Client: How does a binder grip a surface where exposed aromatic and aliphatic side chains lie among backbone groups that need hydrogen bonds? That is the problem at this site on 3-oxoacyl-ACP synthase.

The target is: MKKTDSCTIEHSKITVNDALIFESQSETFHDFAKEAYKNLEISYPKFHKMDNLSKLAFLAAEMILKDENHSRTAVVFANRSSSLDTDFKYQESINSQENYFPSPAVFVYTLPNICVGEISIKHKMQTENAFFVLDEFDENFLNDYAEQILLSGKAEKVLCGWTELYQDNYKAFVYLLTL

The starting minibinder, of 64 residues, is: MKKIINFKFNFQKDFEKYKEQLDKKFSKQTDKIFKTFKDDEEIREELEKYKKEVYKVLEDRFLN

Consultant: It has to cover the greasy parts without stranding the polar ones. This binder lays two helices across target residues Y100 to I121. Every structure and binding effect we discuss is computed, not measured. Each variant is compared with the template, meaning the best design so far.

Client: What happens with the binder mutations Y18->F/T36->I/E46->K?

Consultant: Together they are predicted to be strongly deleterious. In helix 1, Y18 hydrogen bonds to the backbone of target N113 and G117. Phenylalanine lacks the hydroxyl and loses both bonds, though it still rests against target N113 and I114. Binder position 36 has no stable contact either way, and position 46, in helix 2, stays against target F101 despite its reversed charge. Binder K25 gains a salt bridge to target D87, but that does not rescue the variant. No single mutation can be blamed.

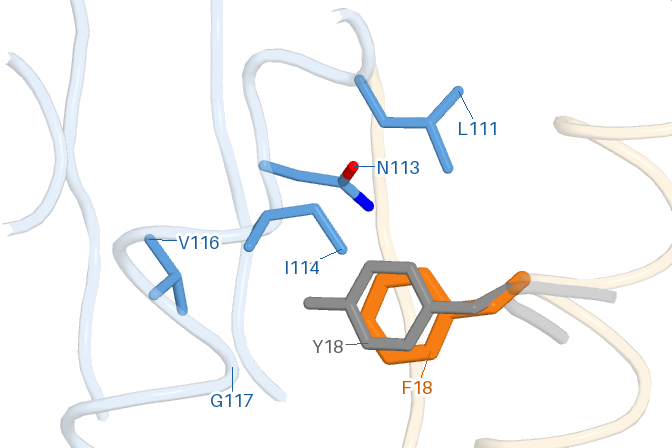
Binder Y18->F, with the old side chain in gray, the new one in orange, and target L111, N113, I114, V116 and G117 in blue. In every panel, a dashed line is a polar contact in that particular model; the text goes by what most predictions agree on, which may be fewer bonds.

Client: What about K8->Q, in the binder's N-terminal loop?

Consultant: It is predicted to be neutral. Lysine only grazes target E128, and glutamine finds no lasting partner, so the positive charge seems to contribute little.

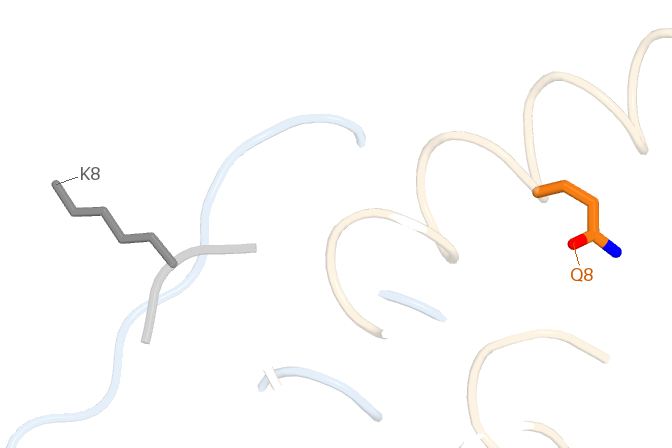
Binder K8->Q, with the old binder laid onto the new pose and no target residue near enough to draw.

Client: And K3->D/L47->F/R61->Y?

Consultant: This variant underperforms in silico. In helix 2, R61 forms a salt bridge with target E118 and hydrogen bonds to target Y109 and the backbone of target K46. Tyrosine, uncharged and more rigid, reproduces none of these. Binder position 3 loses a faint contact with target V133, while position 47 keeps target F101. Losing the arginine's network is the likeliest cause, although that mutation is not isolated.

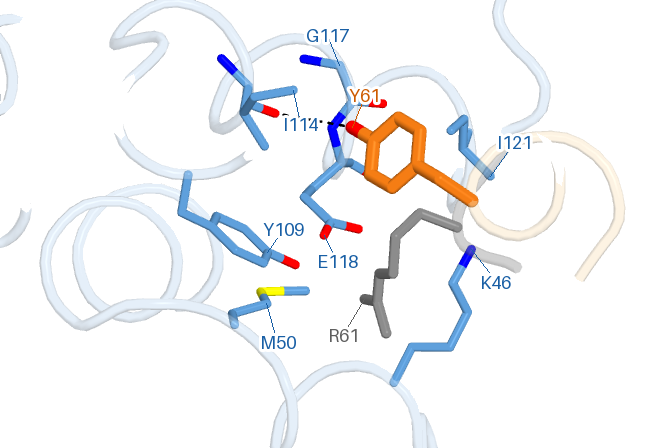
Binder R61->Y, shown with target residues including K46, Y109, E118 and I121.

Client: How does K25->I/D40->E/Y50->F fare?

Consultant: It is a far poorer predicted binder. Isoleucine at 25, in helix 1, retains contact with target F107 and L111 but cannot make lysine's hydrogen bond to target T110. Phenylalanine at 50, in helix 2, loses the bond to the backbone of target P102 and trades target F101 for Y90, S103 and F107. Binder loop position 40 stays off the interface. Elsewhere, binder Y18 and Q21 lose hydrogen bonds to target G117 and N113, respectively. The new packing apparently cannot replace the lost polar contacts.

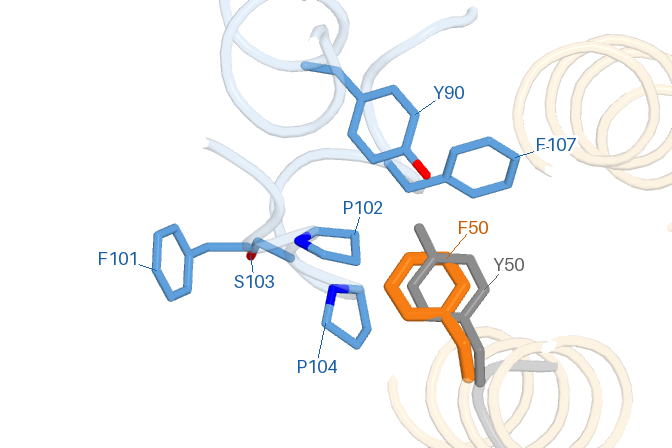
Binder Y50->F among target Y90, F101, P102, S103, P104 and F107.

Client: What does I33->V do?

Consultant: Predicted binding is essentially unchanged. This helix 1 isoleucine leans on target F101, and the smaller valine touches both F101 and its neighbor Y100. Either branched hydrophobic side chain seems to suit these rings. The starting design remains the template.

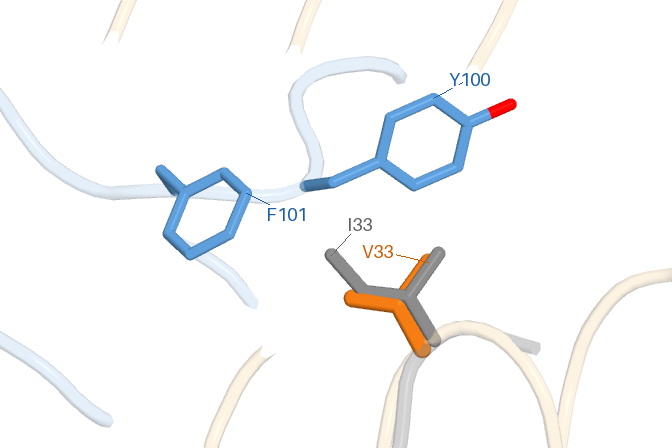
Binder I33->V beside target Y100 and F101.

Client: And D14->M, also in helix 1?

Consultant: That mutation is predicted to improve binding. Aspartate only brushes target N129, whereas methionine settles against target G117 and I121. A flexible nonpolar chain plausibly suits this patch, since glycine leaves room and isoleucine offers a hydrocarbon surface that is a poor partner for a carboxylate. Binder F11 also gains contact with target K124, and binder F62 with target E118. This variant becomes the template.

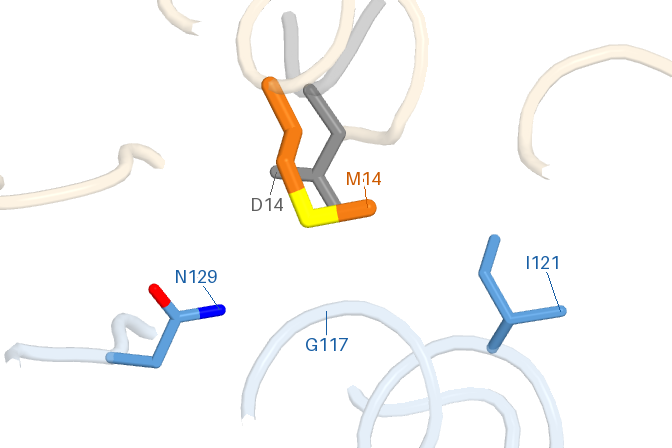
Binder D14->M with target G117, I121 and N129.

Client: With M14 in place, what comes of K3->I/F9->S/Y18->F?

Consultant: The combination is predicted to be neutral. Binder position 3 loosens its contact with target F132. Serine at loop position 9 stays against target Q126 and T127 and adds hydrogen bonds to their backbone. F18 again loses the hydroxyl's bonds, but its ring still covers target L111, N113, I114 and G117. Either the hydroxyl is dispensable here or the other mutations offset its loss.

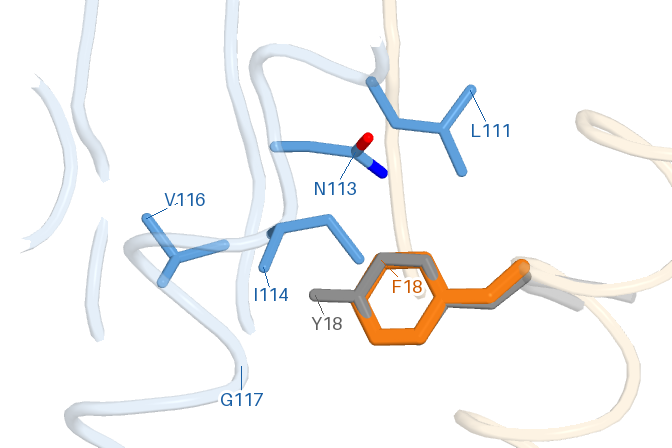
Binder Y18->F near target L111, N113, I114, V116 and G117.

Client: What about Y18->I alone?

Consultant: It is predicted to impair binding severely. Tyrosine spans target L111, N113, I114 and G117, while isoleucine reaches only I114 and makes neither backbone hydrogen bond. Binder R61 also loses its bond to the backbone of target K46. A short, branched side chain seems unable to cover the surface that a flat ring does.

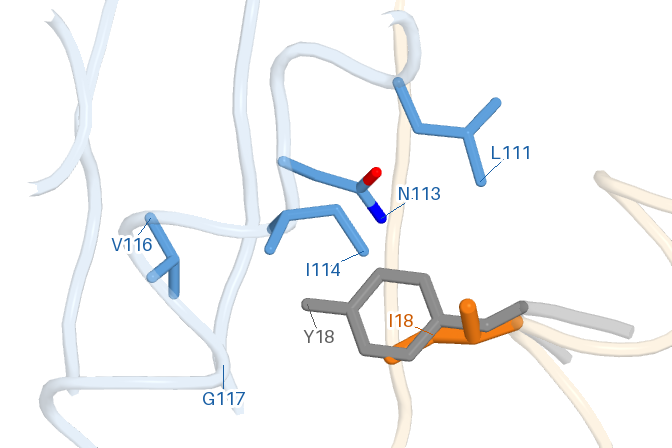
Binder Y18->I with target L111, N113, I114, V116 and G117.

Client: And Y18->L?

Consultant: Leucine also underperforms in silico, though less drastically. It likewise keeps only target I114 and forms no hydrogen bonds there. The two aliphatic replacements suggest that the ring's breadth matters. Leucine is generally more comfortable in a helix than isoleucine, which may explain the smaller penalty.

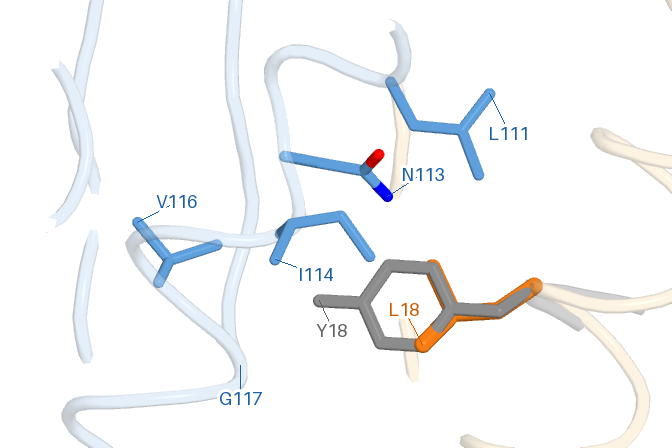
Binder Y18->L alongside target L111, N113, I114, V116 and G117.

Client: What does F9->S do by itself?

Consultant: It performs on a par with the template in silico. Serine preserves the contacts with target Q126 and T127, hydrogen bonds to the backbone of Q126, and pairs its own backbone with that of T127. Such bonds may do little more than replace those made with water.

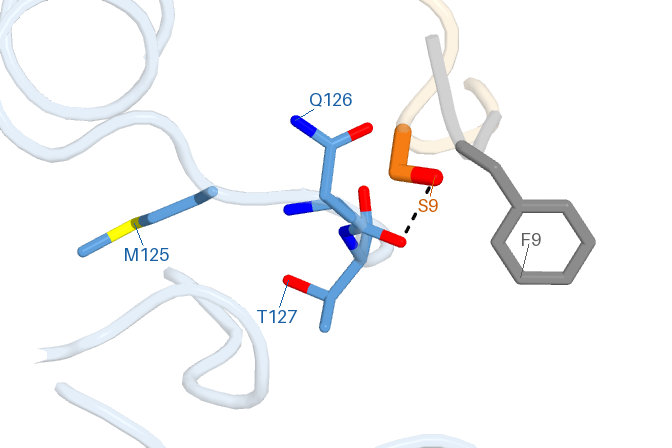
Binder F9->S next to target M125, Q126 and T127.

Client: How about F9->T?

Consultant: This too is predicted to be neutral. Threonine hydrogen bonds to the backbone of target T127, and its packing shifts from target Q126 toward E128 and N129, on the adjoining strand. The position does not appear to need a large hydrophobic side chain.

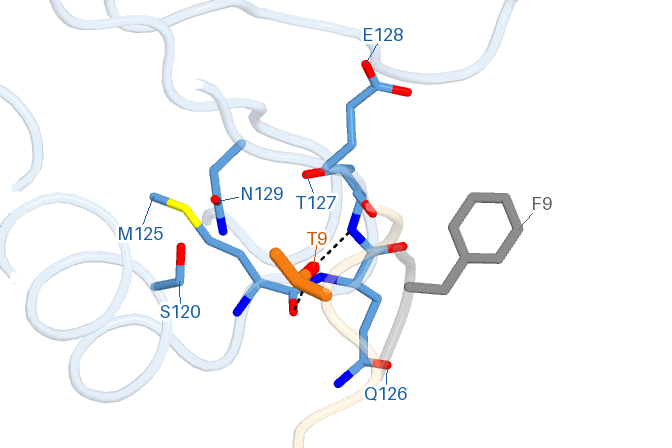
Binder F9->T with target residues including Q126, T127, E128 and N129.

Client: What is the result of K25->I/E46->K/V54->L?

Consultant: The variant is a much poorer predicted binder. I25 keeps target F107 but loses target L111 and the hydrogen bond to T110. The binder's new K46 leaves target F101, while L54, in helix 2, touches target P104 and F107 as valine does. Binder Y18 and F37 also lose contact with target L111 and Y100, respectively. K25->I and E46->K each recur in strongly deleterious predictions, so both are suspect, but neither appears alone.

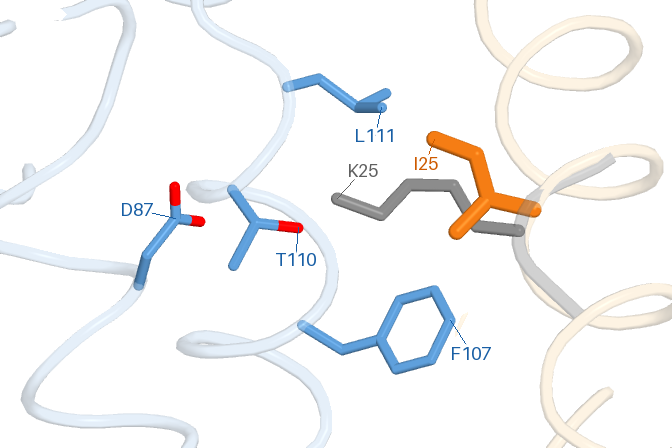
Binder K25->I shown with target D87, F107, T110 and L111.

Client: And F9->Y?

Consultant: Predicted binding holds steady. Tyrosine gives up phenylalanine's contacts with target Q126 and T127 and makes no stable new ones, further evidence that this loop side chain carries little of the interface.

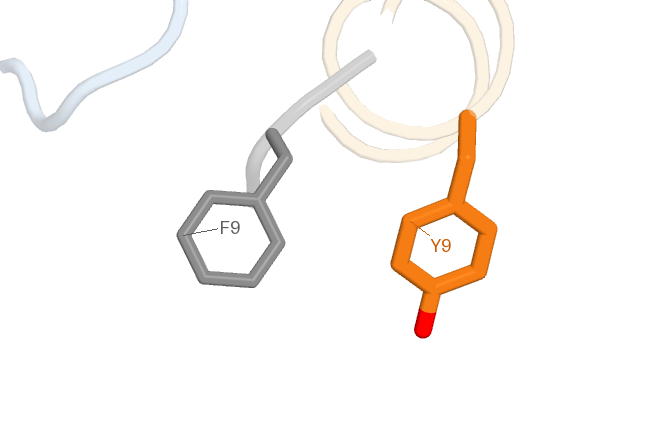
Binder F9->Y, with the old binder superimposed on the new pose and no target residue within drawing range.

Client: What about M1->V, at the binder's N terminus?

Consultant: Its predicted effect is neutral. Methionine lies against target L134 and F141, whereas valine has no persistent contact. The bond from binder R61 to the backbone of target K46 also disappears, so neither that bond nor the terminal packing looks essential.

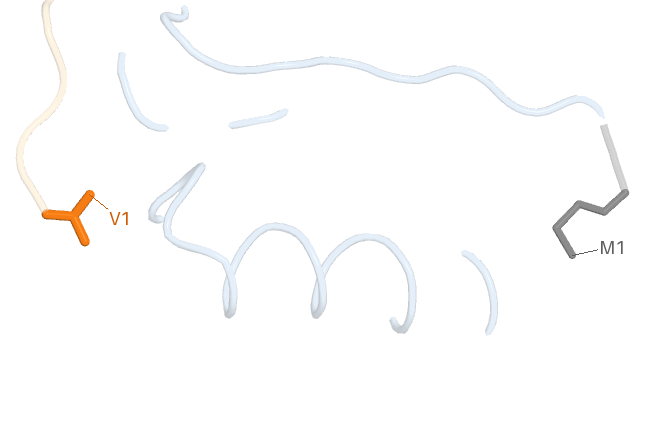
Binder M1->V, with the old binder overlaid on the new pose and no target residue close enough to show.

Client: How does F11->E/Y18->F/E46->Q compare?

Consultant: It roughly matches the template in silico. Glutamate at 11, in helix 1, keeps target I121 but loses S120 and K124. F18 preserves the ring's packing without the hydrogen bonds, and Q46 remains on target F101. Phenylalanine is thus tolerated at binder position 18 without S9, which supports the ring mattering more than its hydroxyl. A negative charge at binder position 46 also seems unnecessary here.

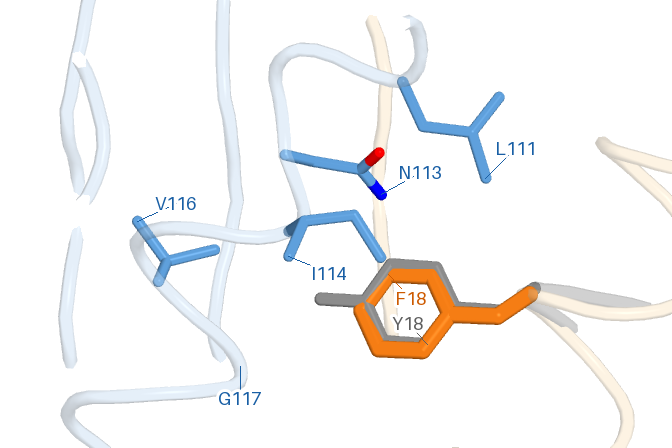
Binder Y18->F amid target L111, N113, I114, V116 and G117.

Client: What happens with F7->E?

Consultant: It is predicted to be neutral. This loop phenylalanine rests on target N129, while glutamate merely skims target Q126. Binder Q29 picks up a contact with target F101, but the contacts do not establish whether that compensates. The template still carries only D14->M.

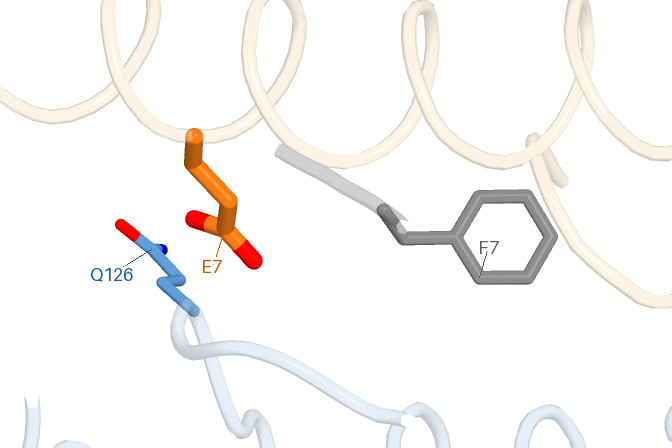
Binder F7->E near target Q126, with the old binder laid onto the new pose.

Client: And N10->D/Q29->F/V54->I?

Consultant: This set is predicted to be beneficial, and it becomes the template. In helix 1, Q29 makes only glancing contact with target Y90, F101, P102 and F107, whereas phenylalanine nestles against the last three. Aromatic and proline rings are natural partners for a phenyl group. I54 retains valine's contacts with target P104 and F107, loop position 10 stays off the interface, and binder Y18 loses target L111. The new ring is the most visible explanation, but no variant separates it from its companions.

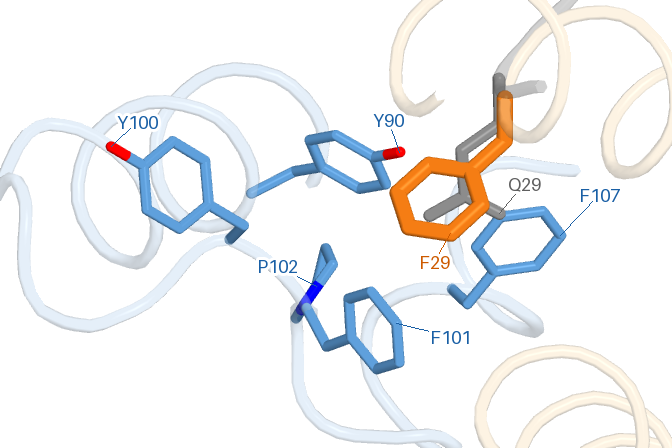
Binder Q29->F with target Y90, Y100, F101, P102 and F107.

Client: Which design is best overall?

Consultant: The one carrying N10->D/D14->M/Q29->F/V54->I, a far better predicted binder than the starting design, with a confidently modelled interface.

Its sequence is: MKKIINFKFDFQKMFEKYKEQLDKKFSKFTDKIFKTFKDDEEIREELEKYKKEIYKVLEDRFLN

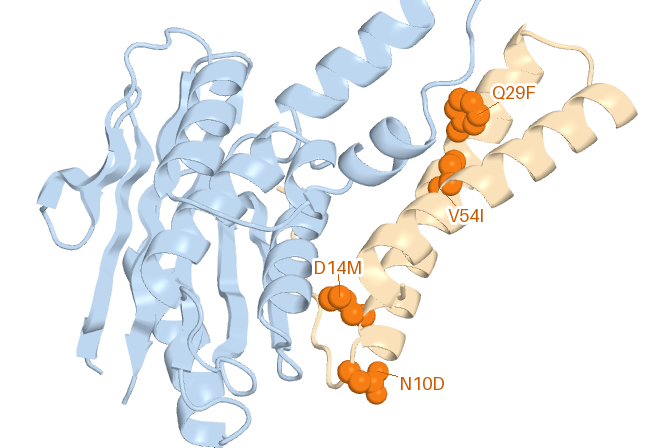
The whole final complex, with the target in pale blue, the binder in pale orange, and side chains that differ from the start as orange spheres.

Client: So what does this target want from a binder?

Consultant: The predictions favor broad nonpolar coverage with a few polar anchors. The clearest evidence supports methionine at binder position 14, against target G117 and I121, and an aromatic ring at 18, across target N113, I114 and G117. Combined mutations suggest phenylalanine at 29 and isoleucine at 54 for the ring-rich target patch from F101 to F107. With the same caution, they favor keeping binder K25 for target T110, binder Y50 for the backbone of target P102, and binder R61 for target Y109 and E118.

The predictions argue against isoleucine or leucine at binder position 18 and, less certainly, against lysine at 46 or stripping those anchors of their hydrogen bonds. Binder loop positions 1, 7, 8 and 9 tolerate the substitutions tried, but even added hydrogen bonds there bring no predicted gain.